Tuning a nanobody against a Limnospira reverse transcriptase

The target is a reverse transcriptase from Limnospira, possibly just one domain of it: MKGCKAHTEVIKGVIKQHKTAPQSALISKLNPSIKGWSNYYSGVVSSETFNKLDNIVWLMLRAWTVSRCRKVNYEKLGNYFQQGTVKLSNGKERHESWLFKTKDGFQLWKHN

The starting binder is a 112-residue nanobody: EVQLVESGGGLVQAGGSLRLSCVASGITLENGLLAWYRQPPGNERDWVATIYEDDEDYADSVKGRFTVSRDNAKNTLYLQMNSLEPEDTATYYCWDPDNDIWGQGTLVTVSS

Modelled complex:
Amino acid sequence: MKGCKAHTEVIKGVIKQHKTAPQSALISKLNPSIKGWSNYYSGVVSSETFNKLDNIVWLMLRAWTVSRCRKVNYEKLGNYFQQGTVKLSNGKERHESWLFKTKDGFQLWKHN
Amino acid sequence: EVQLVESGGGLVQAGGSLRLSCVASGITLENGLLAWYRQPPGNERDWVATIYEDDEDYADSVKGRFTVSRDNAKNTLYLQMNSLEPEDTATYYCWDPDNDIWGQGTLVTVSS
């Protein structure tokens, strides 16, 4: 799907431009793109496709985080990623194996 | 026309080493996000390693033993596997998320 590739290229560009930025700045820049794309395509894109996009984002964010941890001598991967529960649009809760969020709870939007 | 082909799998004794190759045709692997996954017999595919530009990332179970690398001249992704354990027995796949292409896999069997 052409839209998916263009979208992932935008995300890659943002991450590349934020290699040394704080996590909150990266989340702030990514959230509008992820939220807007997900909402626009919610009626036509399968849950499987959203999961693939989230896996791609996870891979890129792990790489970004590991690169920072090597360059900042005390940072741990767990400072950037946590497991947790998110509330779905229908009011029900879902456990997520990964969430990308700051210590004070500023959280990256997931496509699914 | 666009293909990823893994090779280098085989039978090896515990403590041994193997190098897996993933050769791309019809696309370039340069600077891309690329990953190795593995599927143990009877189980789901598990993430092993990622390379993204100059950054590498590894699952905890393989960190320190496996090394991912890329040779742009040969358009090839490698996975160097050292200190192999029976738990490393799996079919290993390379994945190019940008093109959403998986290779066919190469079987690695580690005997004790």

The site is mostly helical. On the target, I56, W58, L59, M60 and A63 form a nonpolar patch, bordered by positively charged K12, K16, K19, K52 and R62. The nanobody meets it with all three CDR loops and some framework residues. Numbering runs sequentially along each chain and follows no antibody scheme.

Every structure and outcome here is computed, and none has been tested at the bench. Each candidate makes one mutation in the parent, the best design so far, and is compared with it.

What does D100E do? The binder's D100, in CDR3, forms a salt bridge with the target's K52. Predicted affinity decreases, and the parent stays. The candidate has no reliable pose. Since the charge is unchanged, the extra side-chain length may be the problem.

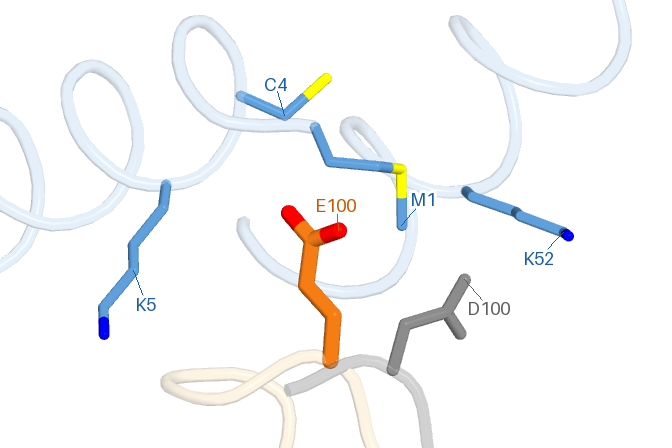
D100E near the target's K5 and K52, with the old side chain in gray, the new one in orange and target residues in blue. The close-ups each come from a single predicted structure, whose polar contacts are dashed; the description keeps to bonds found in a majority of the models.

How about D98H, also in CDR3? The aspartate pairs with the target's K12 but sits near the like-charged E9. The result is a decrease in predicted affinity, with an uncertain binding mode. Keeping the attraction to K12 may matter more than relieving the repulsion.

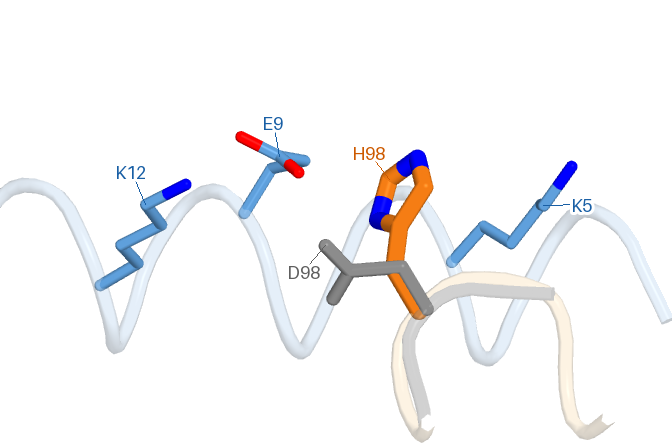
D98H with the target's K5, E9 and K12.

What happens with D57Y in CDR2? D57 lies against the target's R62 and makes a salt bridge to it. Predicted affinity decreases sharply. The complex cannot be modelled with confidence, and a plausible reading is that the ring is too bulky here.

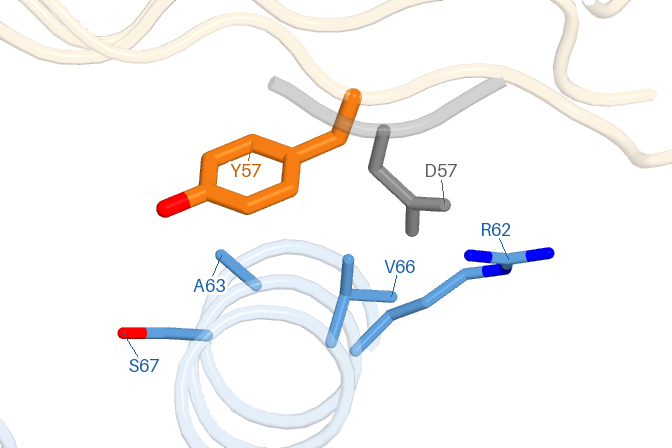
D57Y with the target's R62, A63, V66 and S67.

And D57N, which changes that same partner of R62? Predicted affinity increases, and this candidate becomes the parent. N57 hydrogen-bonds to R62 and packs against both it and the target's A63. R62 also gains a hydrogen bond to the backbone of the binder's Y58 and a salt bridge with its D60. Elsewhere, the binder's L33 reaches the target's K12, while its D55 loses a hydrogen bond to S67. A neutral residue of the same size seems to let the arginine share itself among several partners.

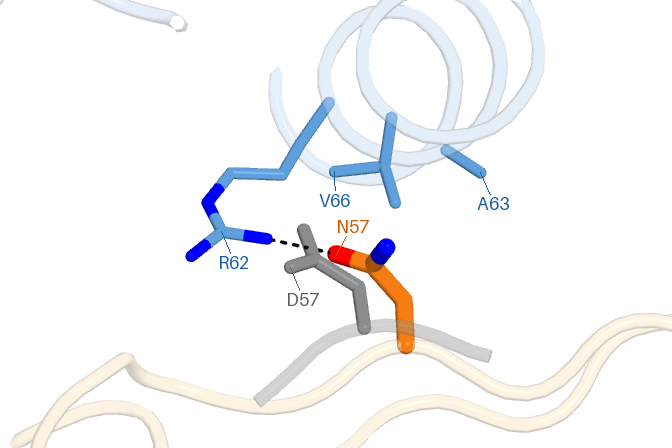
D57N with the target's R62, A63 and V66.

How does D98S fare in this parent? D98 still sits between an attraction to the target's K12 and a repulsion from E9. Predicted affinity decreases steeply, and no dependable pose emerges. Serine is short and uncharged, so it cannot replace the salt bridge.

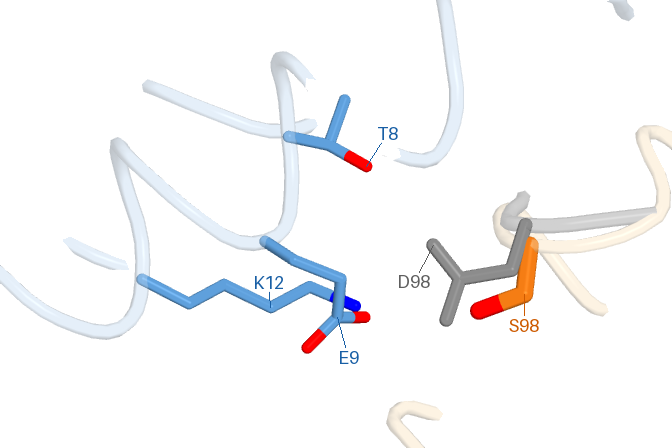
D98S, laid onto the parent's pose, with the target's T8, E9 and K12.

What about D98N, which keeps the shape of K12's partner but removes its charge? There is a large decrease in predicted affinity, again without a trustworthy structure. Taken together, histidine, serine and asparagine suggest that the negative charge is what counts at 98.

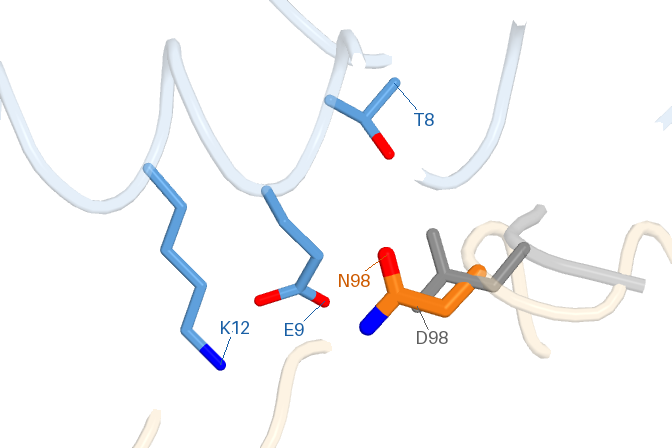
D98N with the target's T8, E9 and K12.

What comes of Y52V in CDR2? The binder's tyrosine rests on the target's K12 and M60. Predicted affinity decreases greatly. The placement is unresolved, but valine is probably too small to cover both.

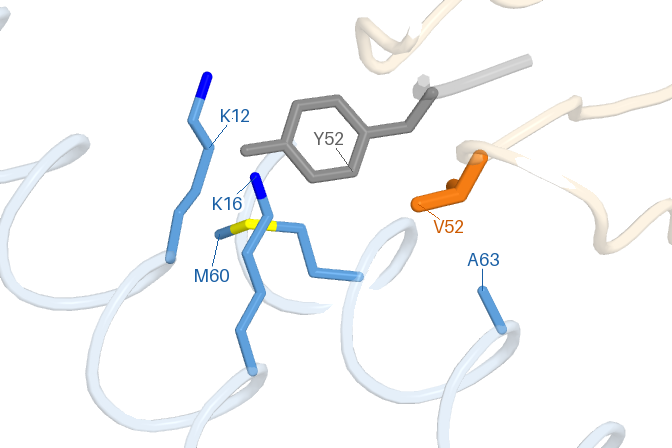
Y52V with the target's K12, K16, M60 and A63.

How does the interface respond to L33I? This CDR1 leucine also touches the target's K12 and M60. A steep decrease in predicted affinity follows, with no convincing pose. Isoleucine is just as large and greasy but branches nearer the backbone, so exact shape appears to matter.

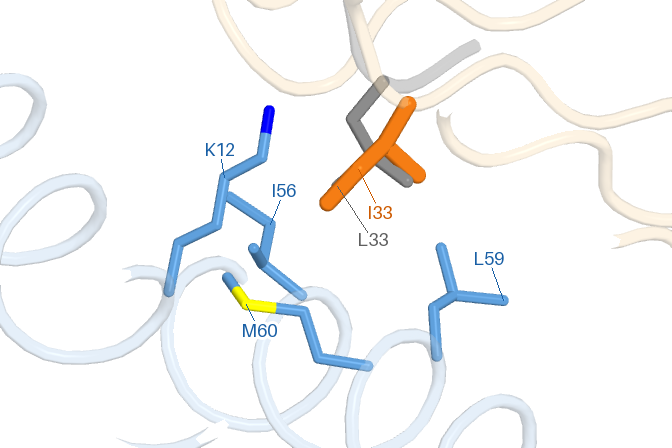
L33I with the target's K12, I56, L59 and M60.

And L33Q, which offers K12 and M60 an amide in place of leucine? Predicted affinity decreases by a wide margin, and the docking is doubtful. A polar group may be costly to bury against methionine.

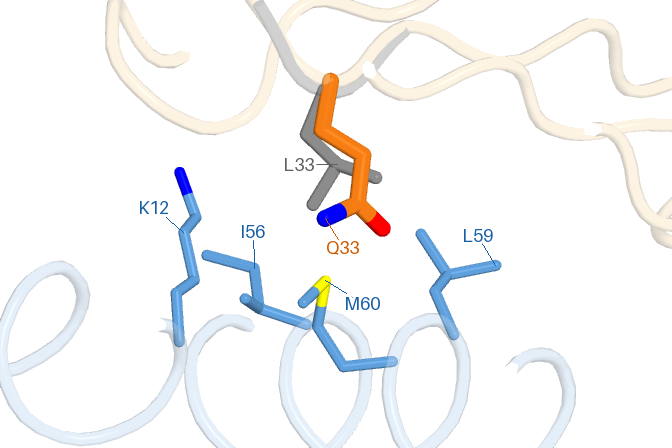
L33Q, laid onto the parent's pose, with the target's K12, I56, L59 and M60.

What does Y52I do to the ring's contact with the target's K12 and M60? It brings a large decrease in predicted affinity and leaves the pose unsettled. Isoleucine is bigger than valine, but neither has the reach or flat face that this spot seems to need.

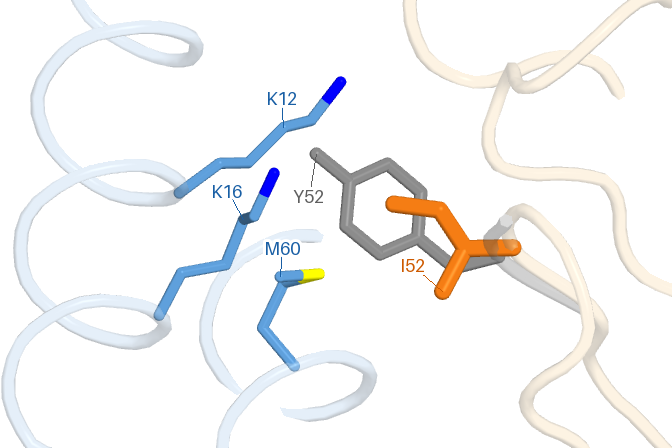
Y52I, laid onto the parent's pose, with the target's K12, K16 and M60.

How about D55F in CDR2? In this parent, D55 forms a salt bridge with the target's K19. Predicted affinity decreases heavily. Without a reliable complex, we can only infer that this ring does not make up for the lost pairing.

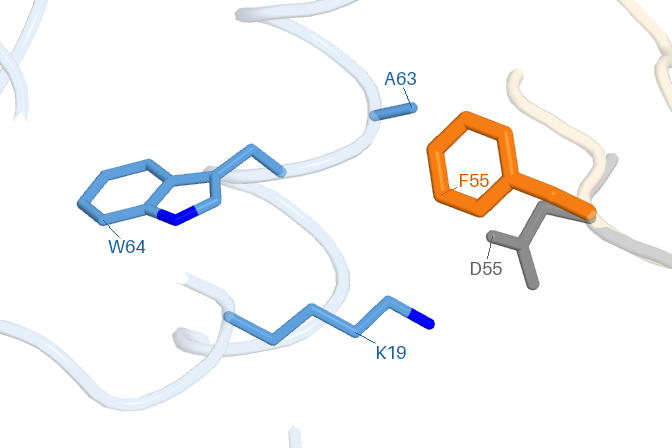
D55F, laid onto the parent's pose, with the target's K19, A63 and W64.

What happens with L33D, which puts an acid where leucine meets the target's K12 and M60? Predicted affinity decreases sharply, and no clear binding mode is found. Despite the nearby lysine, position 33 seems to call for a nonpolar side chain with leucine's shape.

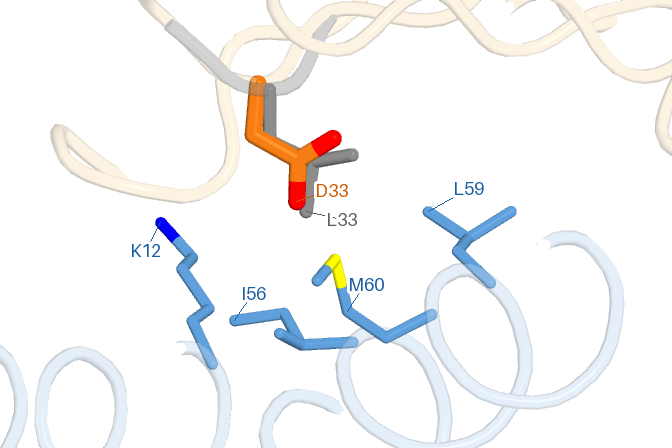
L33D, laid onto the parent's pose, with the target's K12, I56, L59 and M60.

What is the effect of A35E? The binder's A35, in CDR1, only grazes the target's L59. The decrease in predicted affinity is large, and the structure is uncertain. Glutamate probably forces both bulk and charge into a tight, nonpolar space.

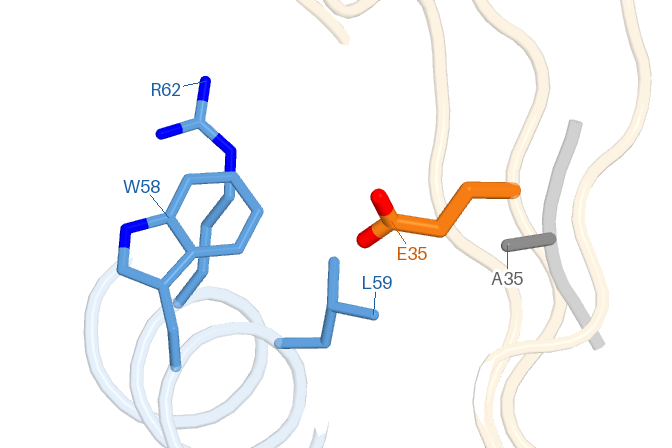
A35E with the target's W58, L59 and R62.

How does N57Q compare? N57 hydrogen-bonds to the target's R62 and nestles against it and A63. Predicted affinity decreases greatly, with no credible pose. The amide is retained, so length is the likely culprit, which fits the result for tyrosine here.

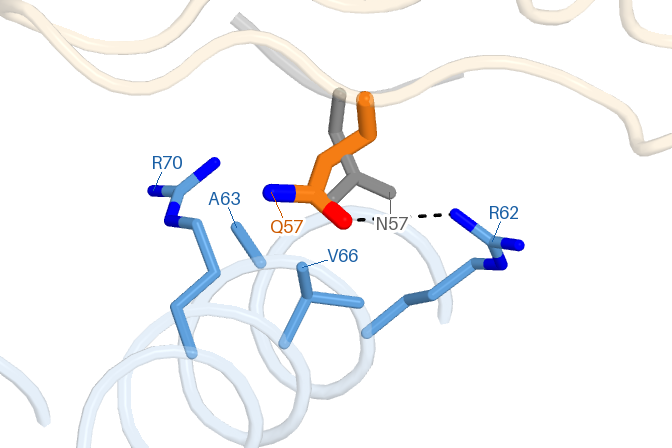
N57Q with the target's R62, A63, V66 and R70.

What about D100G? In this parent, D100 leans against the target's K52. Predicted affinity decreases steeply, and the binder cannot be placed with confidence. Glycine removes that contact and may loosen CDR3. With glutamate also disfavored, aspartate's size looks well matched.

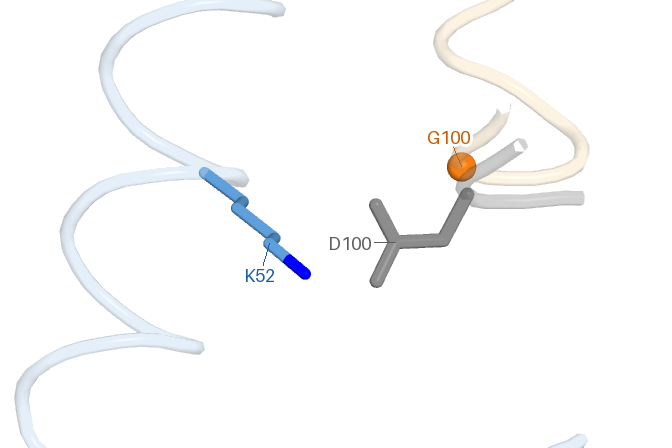
D100G with the target's K52.

What does Y52F do, taking the hydroxyl off the ring that sits on the target's K12 and M60? Predicted affinity increases, and the mutation is carried forward. F52 keeps both contacts and adds K16 and A63. The binder's D55 regains its hydrogen bond to the target's S67, and N57 reaches V66, although L33 lets go of K12 and W95 loses touch with the target's N55. The ring that valine and isoleucine lack seems to be the useful part, and it may settle more snugly without the hydroxyl.

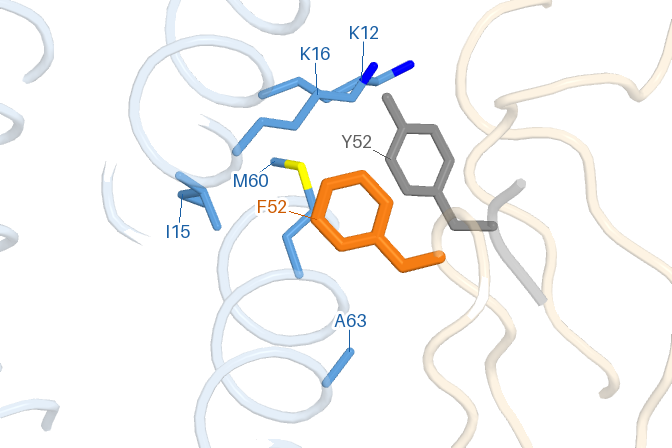
Y52F with the target's K12, I15, K16, M60 and A63.

How does D55W play out? The binder's D55 now touches the target's S67 and hydrogen-bonds to it. Predicted affinity increases, making this the new parent. W55 spreads across the target's I15, K19, A63, W64 and S67, a broad and largely nonpolar contact that plausibly outweighs the lost hydrogen bond. Phenylalanine's very different result could reflect its smaller ring. But it was tried in a parent with Y52, where D55 paired with K19, so ring size and background cannot be separated.

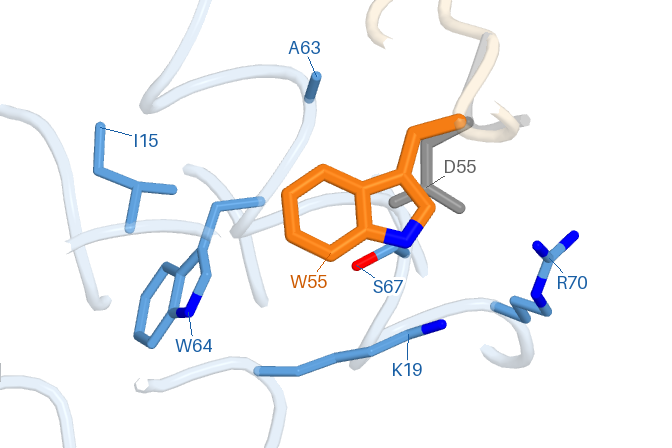
D55W with the target's I15, K19, A63, W64, S67 and R70.

What happens with E53Q in CDR2? E53 packs against the target's K16 and forms a salt bridge with it. Predicted affinity is essentially unchanged, so the parent stays. Q53 still lies along K16 without the charge pairing, and the binder's L33 loses contact with the target's L59. This salt bridge apparently contributes little.

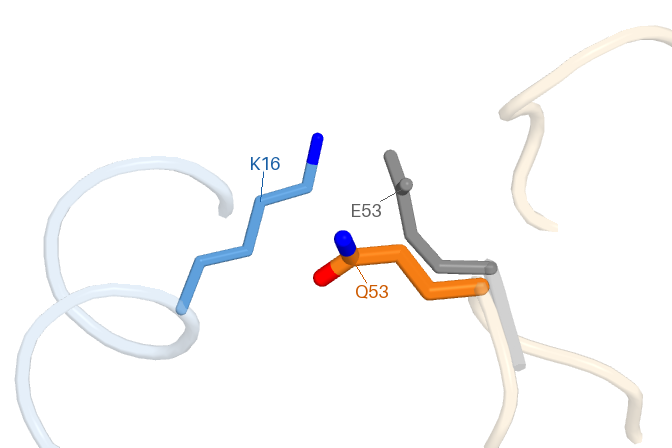
E53Q with the target's K16.

The best design carries Y52F/D55W/N57, where N57 comes from D57N, and all three mutations lie in CDR2. Its modelled interface is confident, and its predicted affinity is far above that of the start: EVQLVESGGGLVQAGGSLRLSCVASGITLENGLLAWYRQPPGNERDWVATIFEDWENYADSVKGRFTVSRDNAKNTLYLQMNSLEPEDTATYYCWDPDNDIWGQGTLVTVSS

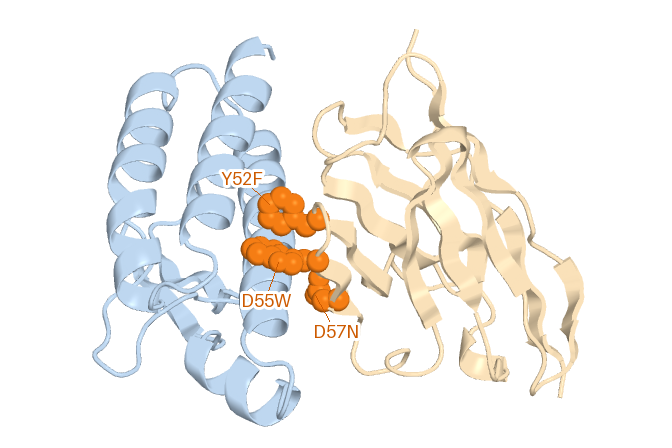
The final complex, with the target in pale blue, the binder in pale orange and the side chains that differ from the start as orange spheres.

For this target, the predictions favor a closely fitted nonpolar center. The binder's L33 covers the target's L59 and M60, with phenylalanine at 52 spanning K12, K16, M60 and A63, and tryptophan at 55 reaching I15 and W64. The binder's W47, W95 and P97 extend the packing over W58, L59 and I56, though they were never varied.

Around that center, the predictions favor short polar side chains. Asparagine at 57 works alongside the binder's Y58 backbone and D60 to hold the target's R62, while aspartates at 98 and 100 pair with K12 and K52. Position 53 accepts either glutamate or glutamine. They argue against isoleucine or polar residues at 33, glutamate at 35, branched aliphatic residues at 52, larger side chains at 57, loss of the charge at 98, and lengthening or removing the side chain at 100. Even with so many lysines and arginines nearby, an acid is favored only at particular spots.